# Mutating an antibody Fv against a DUF3052 protein

The target is a DUF3052 domain-containing protein from Actinomycetes.

Target sequence: MDDPPADADIVDRAVTADVVLSFVTAAAQVPDRIAGNADTIFPASALWILWPRKATGHVSDVDENLIRETALGLGLVDVKVAAVDDDWSGLKLVWRKENRHR

Starting Fv, numbered sequentially along each chain: VH: EVQLVESGGGLVQPGGSLRLSCAASGYTFSSYFMNWVRQAPGKGLEWVGDIYINSGFINYNQNFKDRFTISRDKSKNTAYLQMNSLRAEDTAVYYCARTSSPYFAFHGIAYWGQGTLVTVSS VL: DIQMTQSPSSLSASVGDRVTITCRASESITYRDYKFLNWFQQKPGKAPKLLIYSADKLQSGVPSRFSGSGSGTDFTLTISSLQPEDFATYYCHQSYAFPRAFGQGTKVEIK

Predicted complex (target, then binder):
């Protein structure tokens, strides 16, 4: 799945055959959600981290750079950003190629 | 004040086993990576592996993966390094070390214990 | 695995000298503007101390005479005016790929 589903629900995790979705509303959740799903998406599946869109008036301490920097530290990389809908932005994370051999 | 205290080092014979402990205090234990790093006498630093405490997500240096196991007990604020099938070349000071930040794990490893000596000798 | 090679392995210098240590990674350890290179100082019998993270960012409490630079595969630690307390061994460290890796170390000795 190259884009997150248009009608993603508000849960802390959703899983399809090749994609995991995880919603975050606070910066403190980000390391847990990425690390907690890292094994599930290894080596070739994707994790979308979704956070409230600031452009539509939502307030949170989560932003794209926080998610990217956390993911990079865990051996993942970001490959796509998208506005999921009016309320959610998403960042698509995959294992960095160099880290796909455990 | 972040404090890390290693224990469990000592003299062990080749082929033996030893479990090292890293007792952590002064911060939220579950929110960070803990690293194990060793240093043979007169030699440089060697990364053994790390663990993200909350989820238990572990990364190993492949040189140790078959003989060493990293784990933790969140209720005791303690990380562990189980070392099996020890060899003379495993003689080293073993450090536990916490990443500087829970969000930016690549921002270095700012907090280190004092180290515990493991000697593998007949 | 990424190999980290420091140069020189050792050097002798006097108080007040400018000291430069290089570190080369066998493959790039940079992603976008992120640089996965850290520098540590270690004195005999002590644990390592973080000096520089992200190639060029000074850790809190570290004197401003320490600086770092570089990107891609080539990185440099500089001590602008060596002080007596700076005689130690210095290690670079990559946090880009697993396994993480340290360079072999550079011992800075008094001349």
């Amino acid at each position: 799945m190259d884009d997150p589903p248009a009608d993603a629900d508000i849960v802390d995790r959703a899983v399809t055959a090749d994609v995991v979705l995880s919603f975050v509303t606070a910066a403190a959740q980000v390391p847990d959600r990425i690390a907690g799903n890292a094994d599930t998406i290894f080596p070739a599946s994707a994790l979308w981290i979704l956070w409230p869109r600031k452009a539509t008036g939502h307030v949170s301490d989560v932003d794209e750079n926080l998610i990217r920097e956390t993911a990079l530290g865990l051996g993942l990389v970001d490959v796509k950003v998208a506005a999921v809908d009016d309320d959610w932005s998403g960042l698509k994370l995959v294992w960095r190629k160099e880290n796909r051999h455990r | 004040e972040v404090q890390l205290v290693e224990s469990g080092g000592g003299l062990v014979q080749p082929g033996g086993s030893l479990r090292l402990s890293c007792a952590a205090s002064g911060y939220t234990f579950s929110s960070y990576f803990m690293n194990w790093v060793r240093q043979a006498p007169g030699k440089g630093l060697e990364w053994v592996g790390d663990i993200y405490i909350n989820s238990g997500f572990i990364n190993y240096n492949q040189n140790f993966k078959d003989r060493f196991t990293i784990s933790r007990d969140k209720s005791k604020n303690t990380a562990y390094l189980q070392m099996n099938s020890l060899r003379a070349e495993d003689t080293a000071v073993y450090y536990c070390a916490r990443t500087s930040s829970p969000y930016f794990a690549f921002h270095g490893i700012a907090y280190w214990g004092q180290g515990t000596l493991v000697t593998v000798s007949s | 695995d990424i190999q980290m090679t420091q140069s020189p392995s050792s050097l002798s210098a006097s108080v007040g000298d400018r000291v430069t240590i290089t570190c080369r990674a066998s493959e790039s350890i940079t992603y976008r503007d992120y640089k996965f290179l850290n520098w540590f100082q270690q004195k005999p019998g002590k644990a390592p101390k973080l000096l520089i993270y992200s190639a060029d960012k000074l850790q809190s409490g570290v004197p401003s005479r320490f600086s770092g630079s570089g990107s891609g595969t080539d990185f440099t630690l500089t001590i602008s005016s060596l002080q007596p307390e700076d005689f130690a061994t210095y290690y670079c460290h990559q946090s880009y790929a697993f396994p993480r890796a340290f360079g072999q170390g550079t011992k800075v000795e008094i001349k």

All structures and outcomes here are computed predictions, with no experimental confirmation.

## 1. Heavy-chain position 57

Our model suggests that F to N at heavy-chain position 57 hinders recognition of the target. In the starting design, this CDR-H2 ring rests against target A38, L74 and W95. The mutant cannot be placed reliably, but a small polar amide is probably a poor substitute on such a nonpolar patch. The starting design remains the incumbent, the best so far.

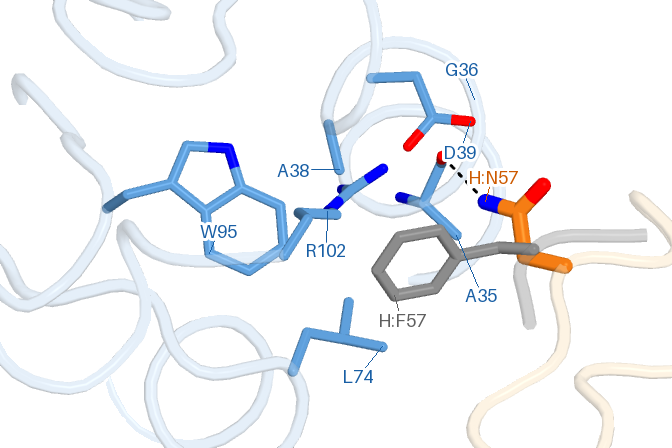
F to N at heavy-chain position 57, with the old side chain gray, the new one orange, and target residues including A38, L74 and W95 blue. Throughout, dashed lines are the polar contacts of just the one model drawn; the description keeps to bonds found in a majority of the models.

## 2. Light-chain position 34

Y to N at light-chain position 34 is predicted to destabilize the complex greatly. The CDR-L1 tyrosine lies against target R68, E69 and L72 and hydrogen-bonds to E69. The mutant's pose is uncertain. Asparagine can also form hydrogen bonds, but is presumably too short to cover this surface. The incumbent stands.

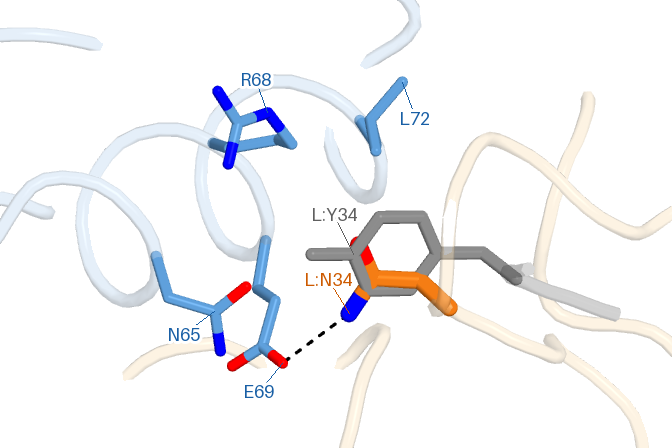
Y to N at light-chain position 34, with target N65, R68, E69 and L72.

## 3. Heavy-chain position 57

With F to I at heavy-chain position 57, predicted affinity falls sharply. No trustworthy pose emerges to show what becomes of the contacts with target A38, L74 and W95. Since isoleucine is also nonpolar, hydrophobicity alone seems insufficient, and the ring's reach or flat shape may matter. Phenylalanine stays.

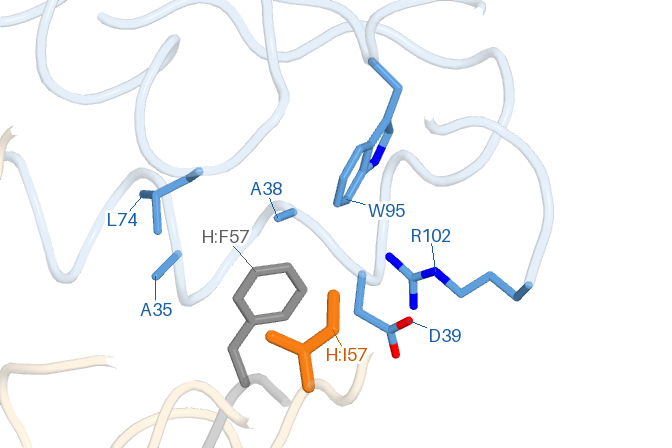
F to I at heavy-chain position 57, with target residues including A38, L74 and W95.

## 4. Light-chain position 36

Against the incumbent, F to M at light-chain position 36 wins on predicted affinity. Both side chains touch target L72, and flexible methionine may fit around it more comfortably. Elsewhere, light-chain Y96 gains a hydrogen bond to target E98 while heavy-chain Y52 loses its bond to target D32, so the benefit need not be local. This mutant becomes the incumbent.

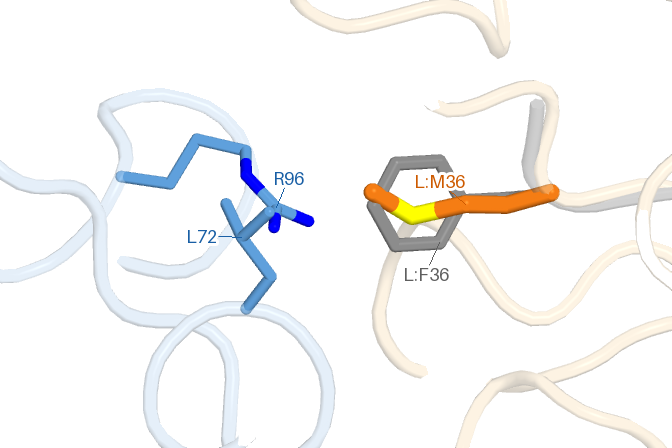
F to M at light-chain position 36, with target L72 and R96.

## 5. Heavy-chain position 102

In silico, P to V at heavy-chain position 102 gives affinity roughly on par with the incumbent. The CDR-H3 proline only grazes target P31, whereas valine sits against it. Heavy-chain Y52 regains its hydrogen bond to target D32, but heavy-chain F104 loses contact with target L66. These changes may cancel, and proline is retained.

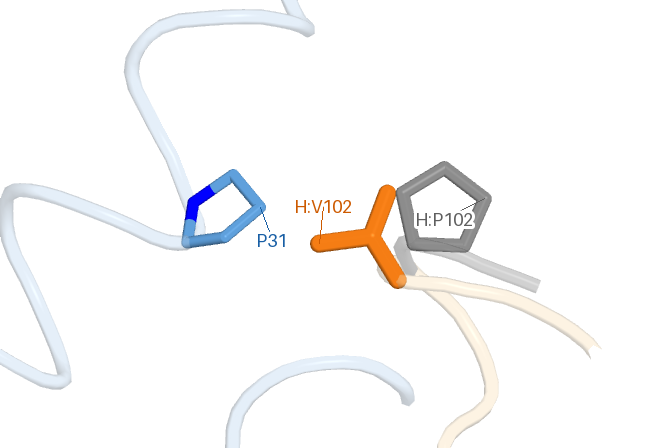
P to V at heavy-chain position 102, with target P31.

## 6. Heavy-chain position 33

For F to H at heavy-chain position 33, computed affinity is similar to the incumbent's. Histidine preserves this CDR-H1 contact with target L74. Heavy-chain Y52 also picks up a hydrogen bond to target D32, and light-chain F98 reaches target G75. Putting a more polar ring beside leucine may offset those additions. The mutation is not kept.

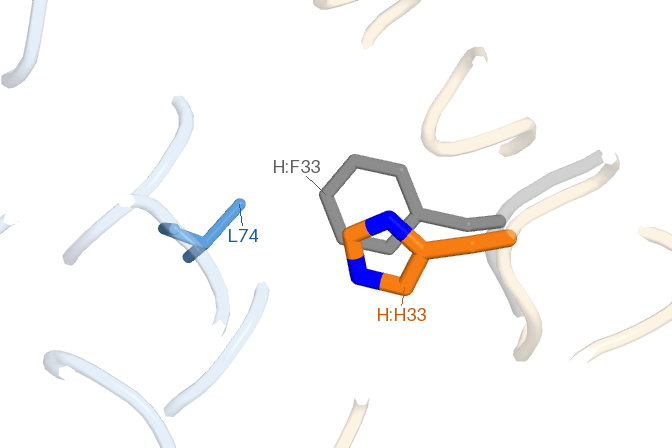
F to H at heavy-chain position 33, with target L74.

## 7. Heavy-chain position 103

Our model suggests that Y to F at heavy-chain position 103 has little effect on recognition. Either ring covers target A27, A28, P31 and L66, and backbone hydrogen bonding to target T70 persists. Heavy-chain S55 gains a contact with target A35. The hydroxyl appears dispensable, with ring and backbone making the contacts. The incumbent keeps its tyrosine.

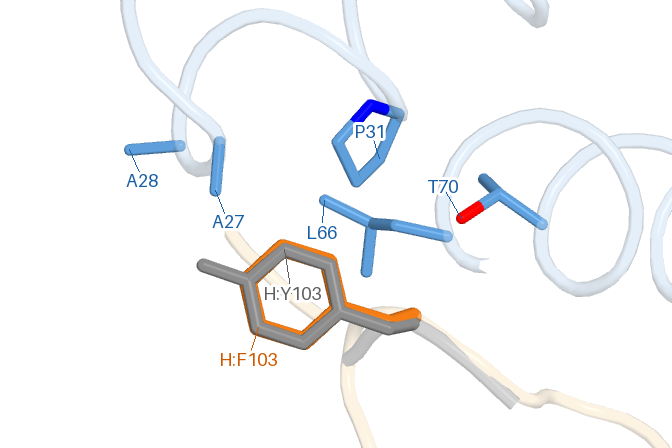
Y to F at heavy-chain position 103, with target A27, A28, P31, L66 and T70.

## 8. Light-chain position 32

R to K at light-chain position 32 is predicted to leave the complex about as stable. Lysine keeps both the salt bridge to target D78 and the potentially repulsive proximity to target R68, though it no longer packs against R68. The positive charge may count for more than the group carrying it. Arginine remains.

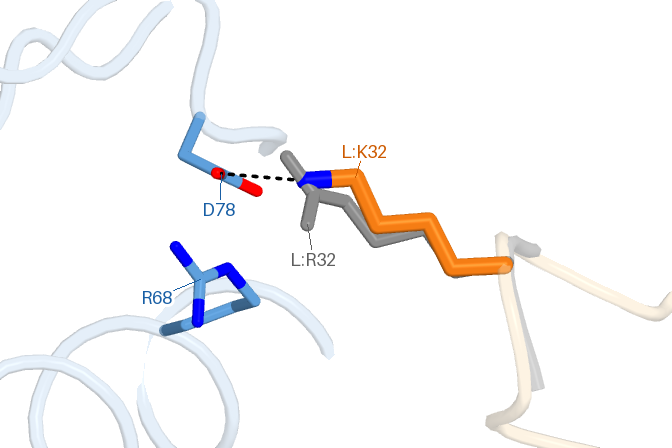
R to K at light-chain position 32, with target R68 and D78.

## 9. Light-chain position 98

With F to Y at light-chain position 98, modelled affinity drops steeply. Both CDR-L3 residues contact target L74 and hydrogen-bond through their backbone to target N99, so the contacts do not explain the loss. One possibility is that the added hydroxyl is shielded from water without finding a partner. The incumbent is unchanged.

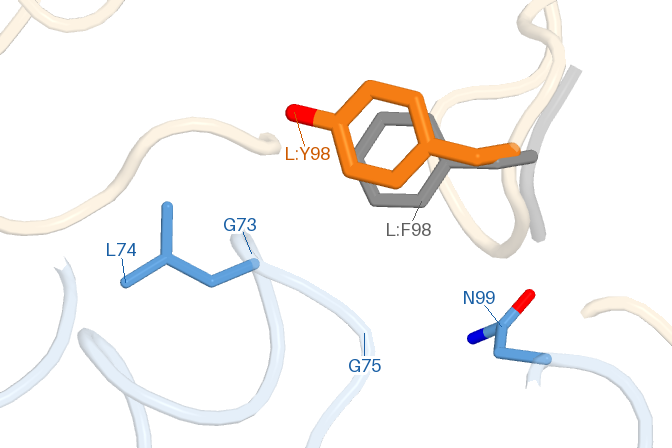
F to Y at light-chain position 98, with target G73, L74, G75 and N99.

## 10. Heavy-chain position 102

Against the incumbent, P to W at heavy-chain position 102 loses heavily on predicted affinity. Where proline only brushes target P31, tryptophan spreads over A27, A28 and P31. However, heavy-chain Y103 loses target A27 and P31, and heavy-chain F104 loses target L66.

The tolerated valine also costs the L66 contact, so displacement of heavy-chain Y103 is the likelier cause. A bulky residue can gain contacts at its neighbour's expense. Proline stays.

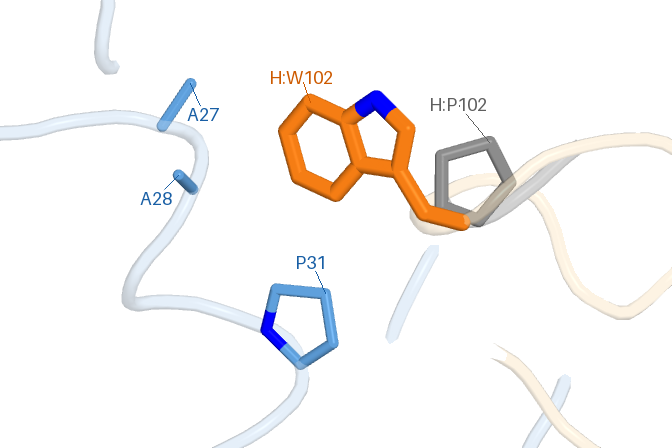
P to W at heavy-chain position 102, with target A27, A28 and P31.

## 11. Heavy-chain position 109

In silico, I to L at heavy-chain position 109 leaves affinity about level with the incumbent. Neither residue makes lasting contact with the target, which fits a neutral result for such a conservative swap. The mutation is not carried forward.

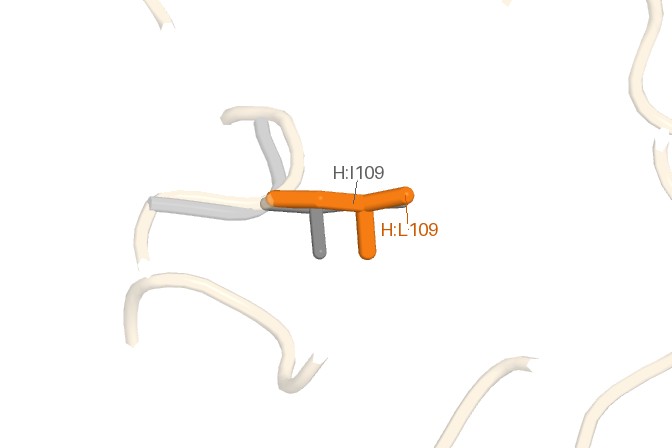
I to L at heavy-chain position 109, with no target residue near enough to draw.

## 12. Light-chain position 96

For Y to R at light-chain position 96, computed affinity is far lower than the incumbent's. The tyrosine lies against target R96 and E98, hydrogen-bonding to E98 and, through its backbone, to R96. The mutant has no dependable pose. Arginine might suit target E98, but losing the ring and bringing positive charge near target R96 could outweigh that. Tyrosine is retained.

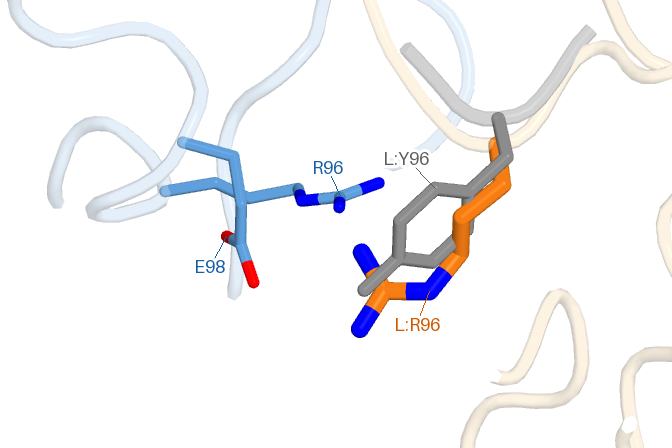
Y to R at light-chain position 96, with target R96 and E98.

## 13. Heavy-chain position 33

Our model suggests that F to L at heavy-chain position 33 enhances recognition of the target. Leucine touches target L74, just as phenylalanine and histidine do. Elsewhere, light-chain R100 approaches the like-charged target R96, so the contacts offer no clear explanation. Leucine may fit better by being smaller than phenylalanine without histidine's polarity. This mutant becomes the incumbent, carrying light-chain M36 with it.

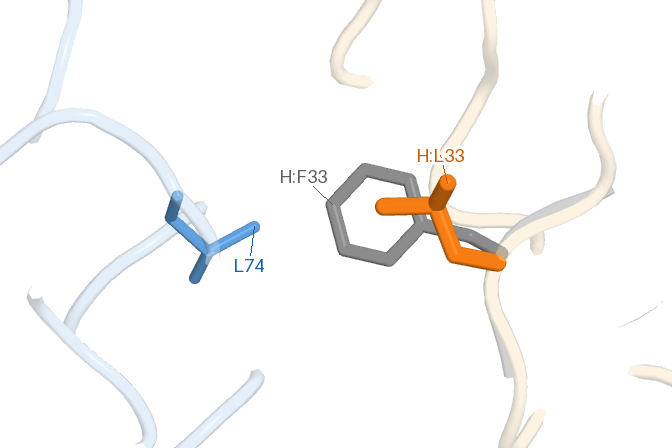
F to L at heavy-chain position 33, with target L74.

## 14. Heavy-chain position 106

F to Y at heavy-chain position 106 is predicted to stabilize the complex greatly. In the incumbent, this CDR-H3 phenylalanine rests on target G73. Tyrosine keeps that contact and also packs against and hydrogen-bonds to target E69. A carboxylate is a good partner for a hydroxyl, which plausibly explains the gain.

The surroundings adjust too. Light-chain Y34 gives up its hydrogen bond to target E69, heavy-chain Y103 loses its backbone-to-backbone bond with target T70, and light-chain R100 is no longer close to target R96. This mutant is the new incumbent.

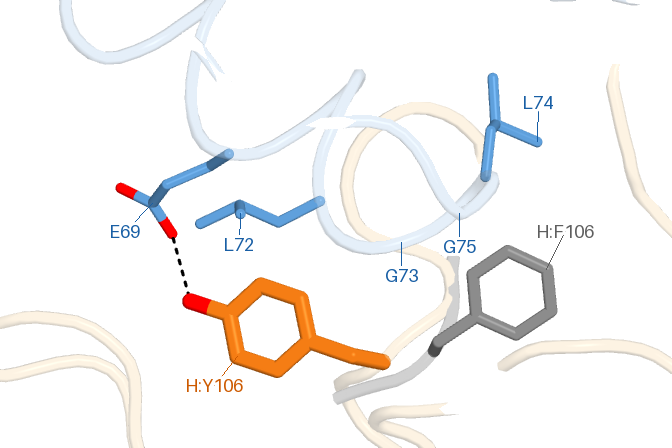
F to Y at heavy-chain position 106, with target residues including E69, L72 and G73.

## 15. Heavy-chain position 57

With F to Y at heavy-chain position 57, expected affinity falls by a large margin. In the current incumbent, phenylalanine contacts target A35, A38, D39, L74 and W95. Tyrosine loses L74 and W95, and the backbone hydrogen bond from heavy-chain I58 to target R102 disappears. Accommodating the hydroxyl probably shifts the ring off the hydrophobic patch. The incumbent stands.

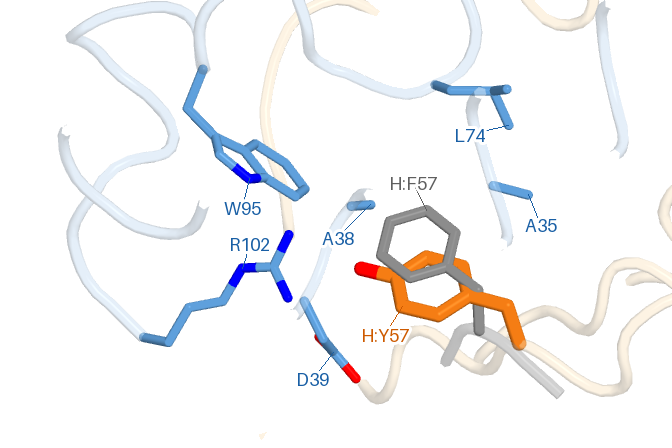
F to Y at heavy-chain position 57, with target A35, A38, D39, L74, W95 and R102.

## 16. Heavy-chain position 57

Against the incumbent, F to H at heavy-chain position 57 loses badly on predicted affinity. Histidine still touches target A38 and W95 and forms a hydrogen bond to D39, but gives up packing against A35, D39 and L74. Heavy-chain Y52 loses its hydrogen bond to the backbone of target D32, and heavy-chain I58 its bond to target R102. The new polar contact apparently cannot repay these losses, and phenylalanine stays.

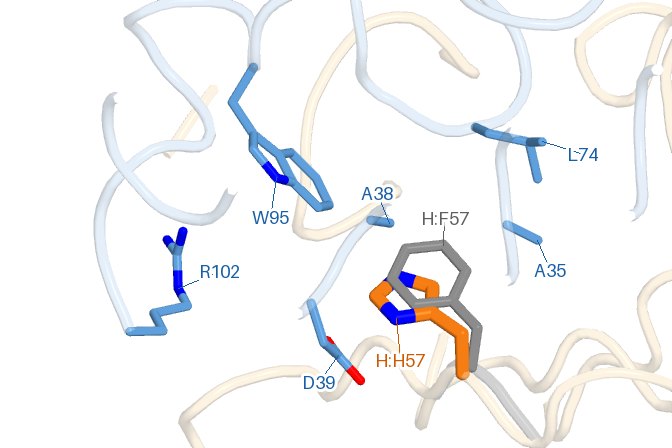
F to H at heavy-chain position 57, with target A35, A38, D39, L74, W95 and R102.

## The final design and what the target wants

The best design is mutant 14, predicted to bind far better than the start. It combines F to M at light-chain position 36, F to L at heavy-chain position 33 and F to Y at heavy-chain position 106.

Final Fv: VH: EVQLVESGGGLVQPGGSLRLSCAASGYTFSSYLMNWVRQAPGKGLEWVGDIYINSGFINYNQNFKDRFTISRDKSKNTAYLQMNSLRAEDTAVYYCARTSSPYFAYHGIAYWGQGTLVTVSS VL: DIQMTQSPSSLSASVGDRVTITCRASESITYRDYKMLNWFQQKPGKAPKLLIYSADKLQSGVPSRFSGSGSGTDFTLTISSLQPEDFATYYCHQSYAFPRAFGQGTKVEIK

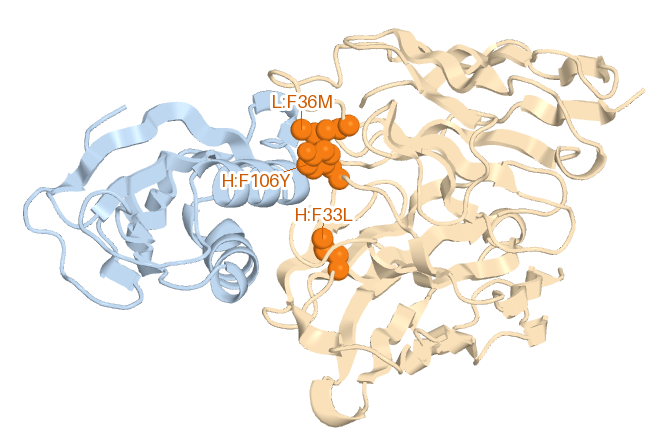
The whole final complex, with the target pale blue, the binder pale orange and side chains that differ from the start as orange spheres.

The predictions favor well-fitted nonpolar side chains around target L72, L74 and W95. That means methionine at light-chain 36 and leucine at heavy-chain 33, but phenylalanine at heavy-chain 57 and light-chain 98. Heavy-chain 103 covers the patch around target P31 about equally well with tyrosine or phenylalanine.

Where the target is charged, they favor tyrosine: heavy-chain 106 and light-chain 34 beside target E69, and light-chain 96 beside target R96 and E98. Either arginine or lysine at light-chain 32 can pair with target D78.

They disfavor asparagine at light-chain 34, arginine at light-chain 96, a residue as bulky as tryptophan at heavy-chain 102, and every replacement tried at heavy-chain 57. An added hydroxyl is favored where it can reach target E69, and is best avoided on the rings at heavy-chain 57 and light-chain 98 that meet target L74.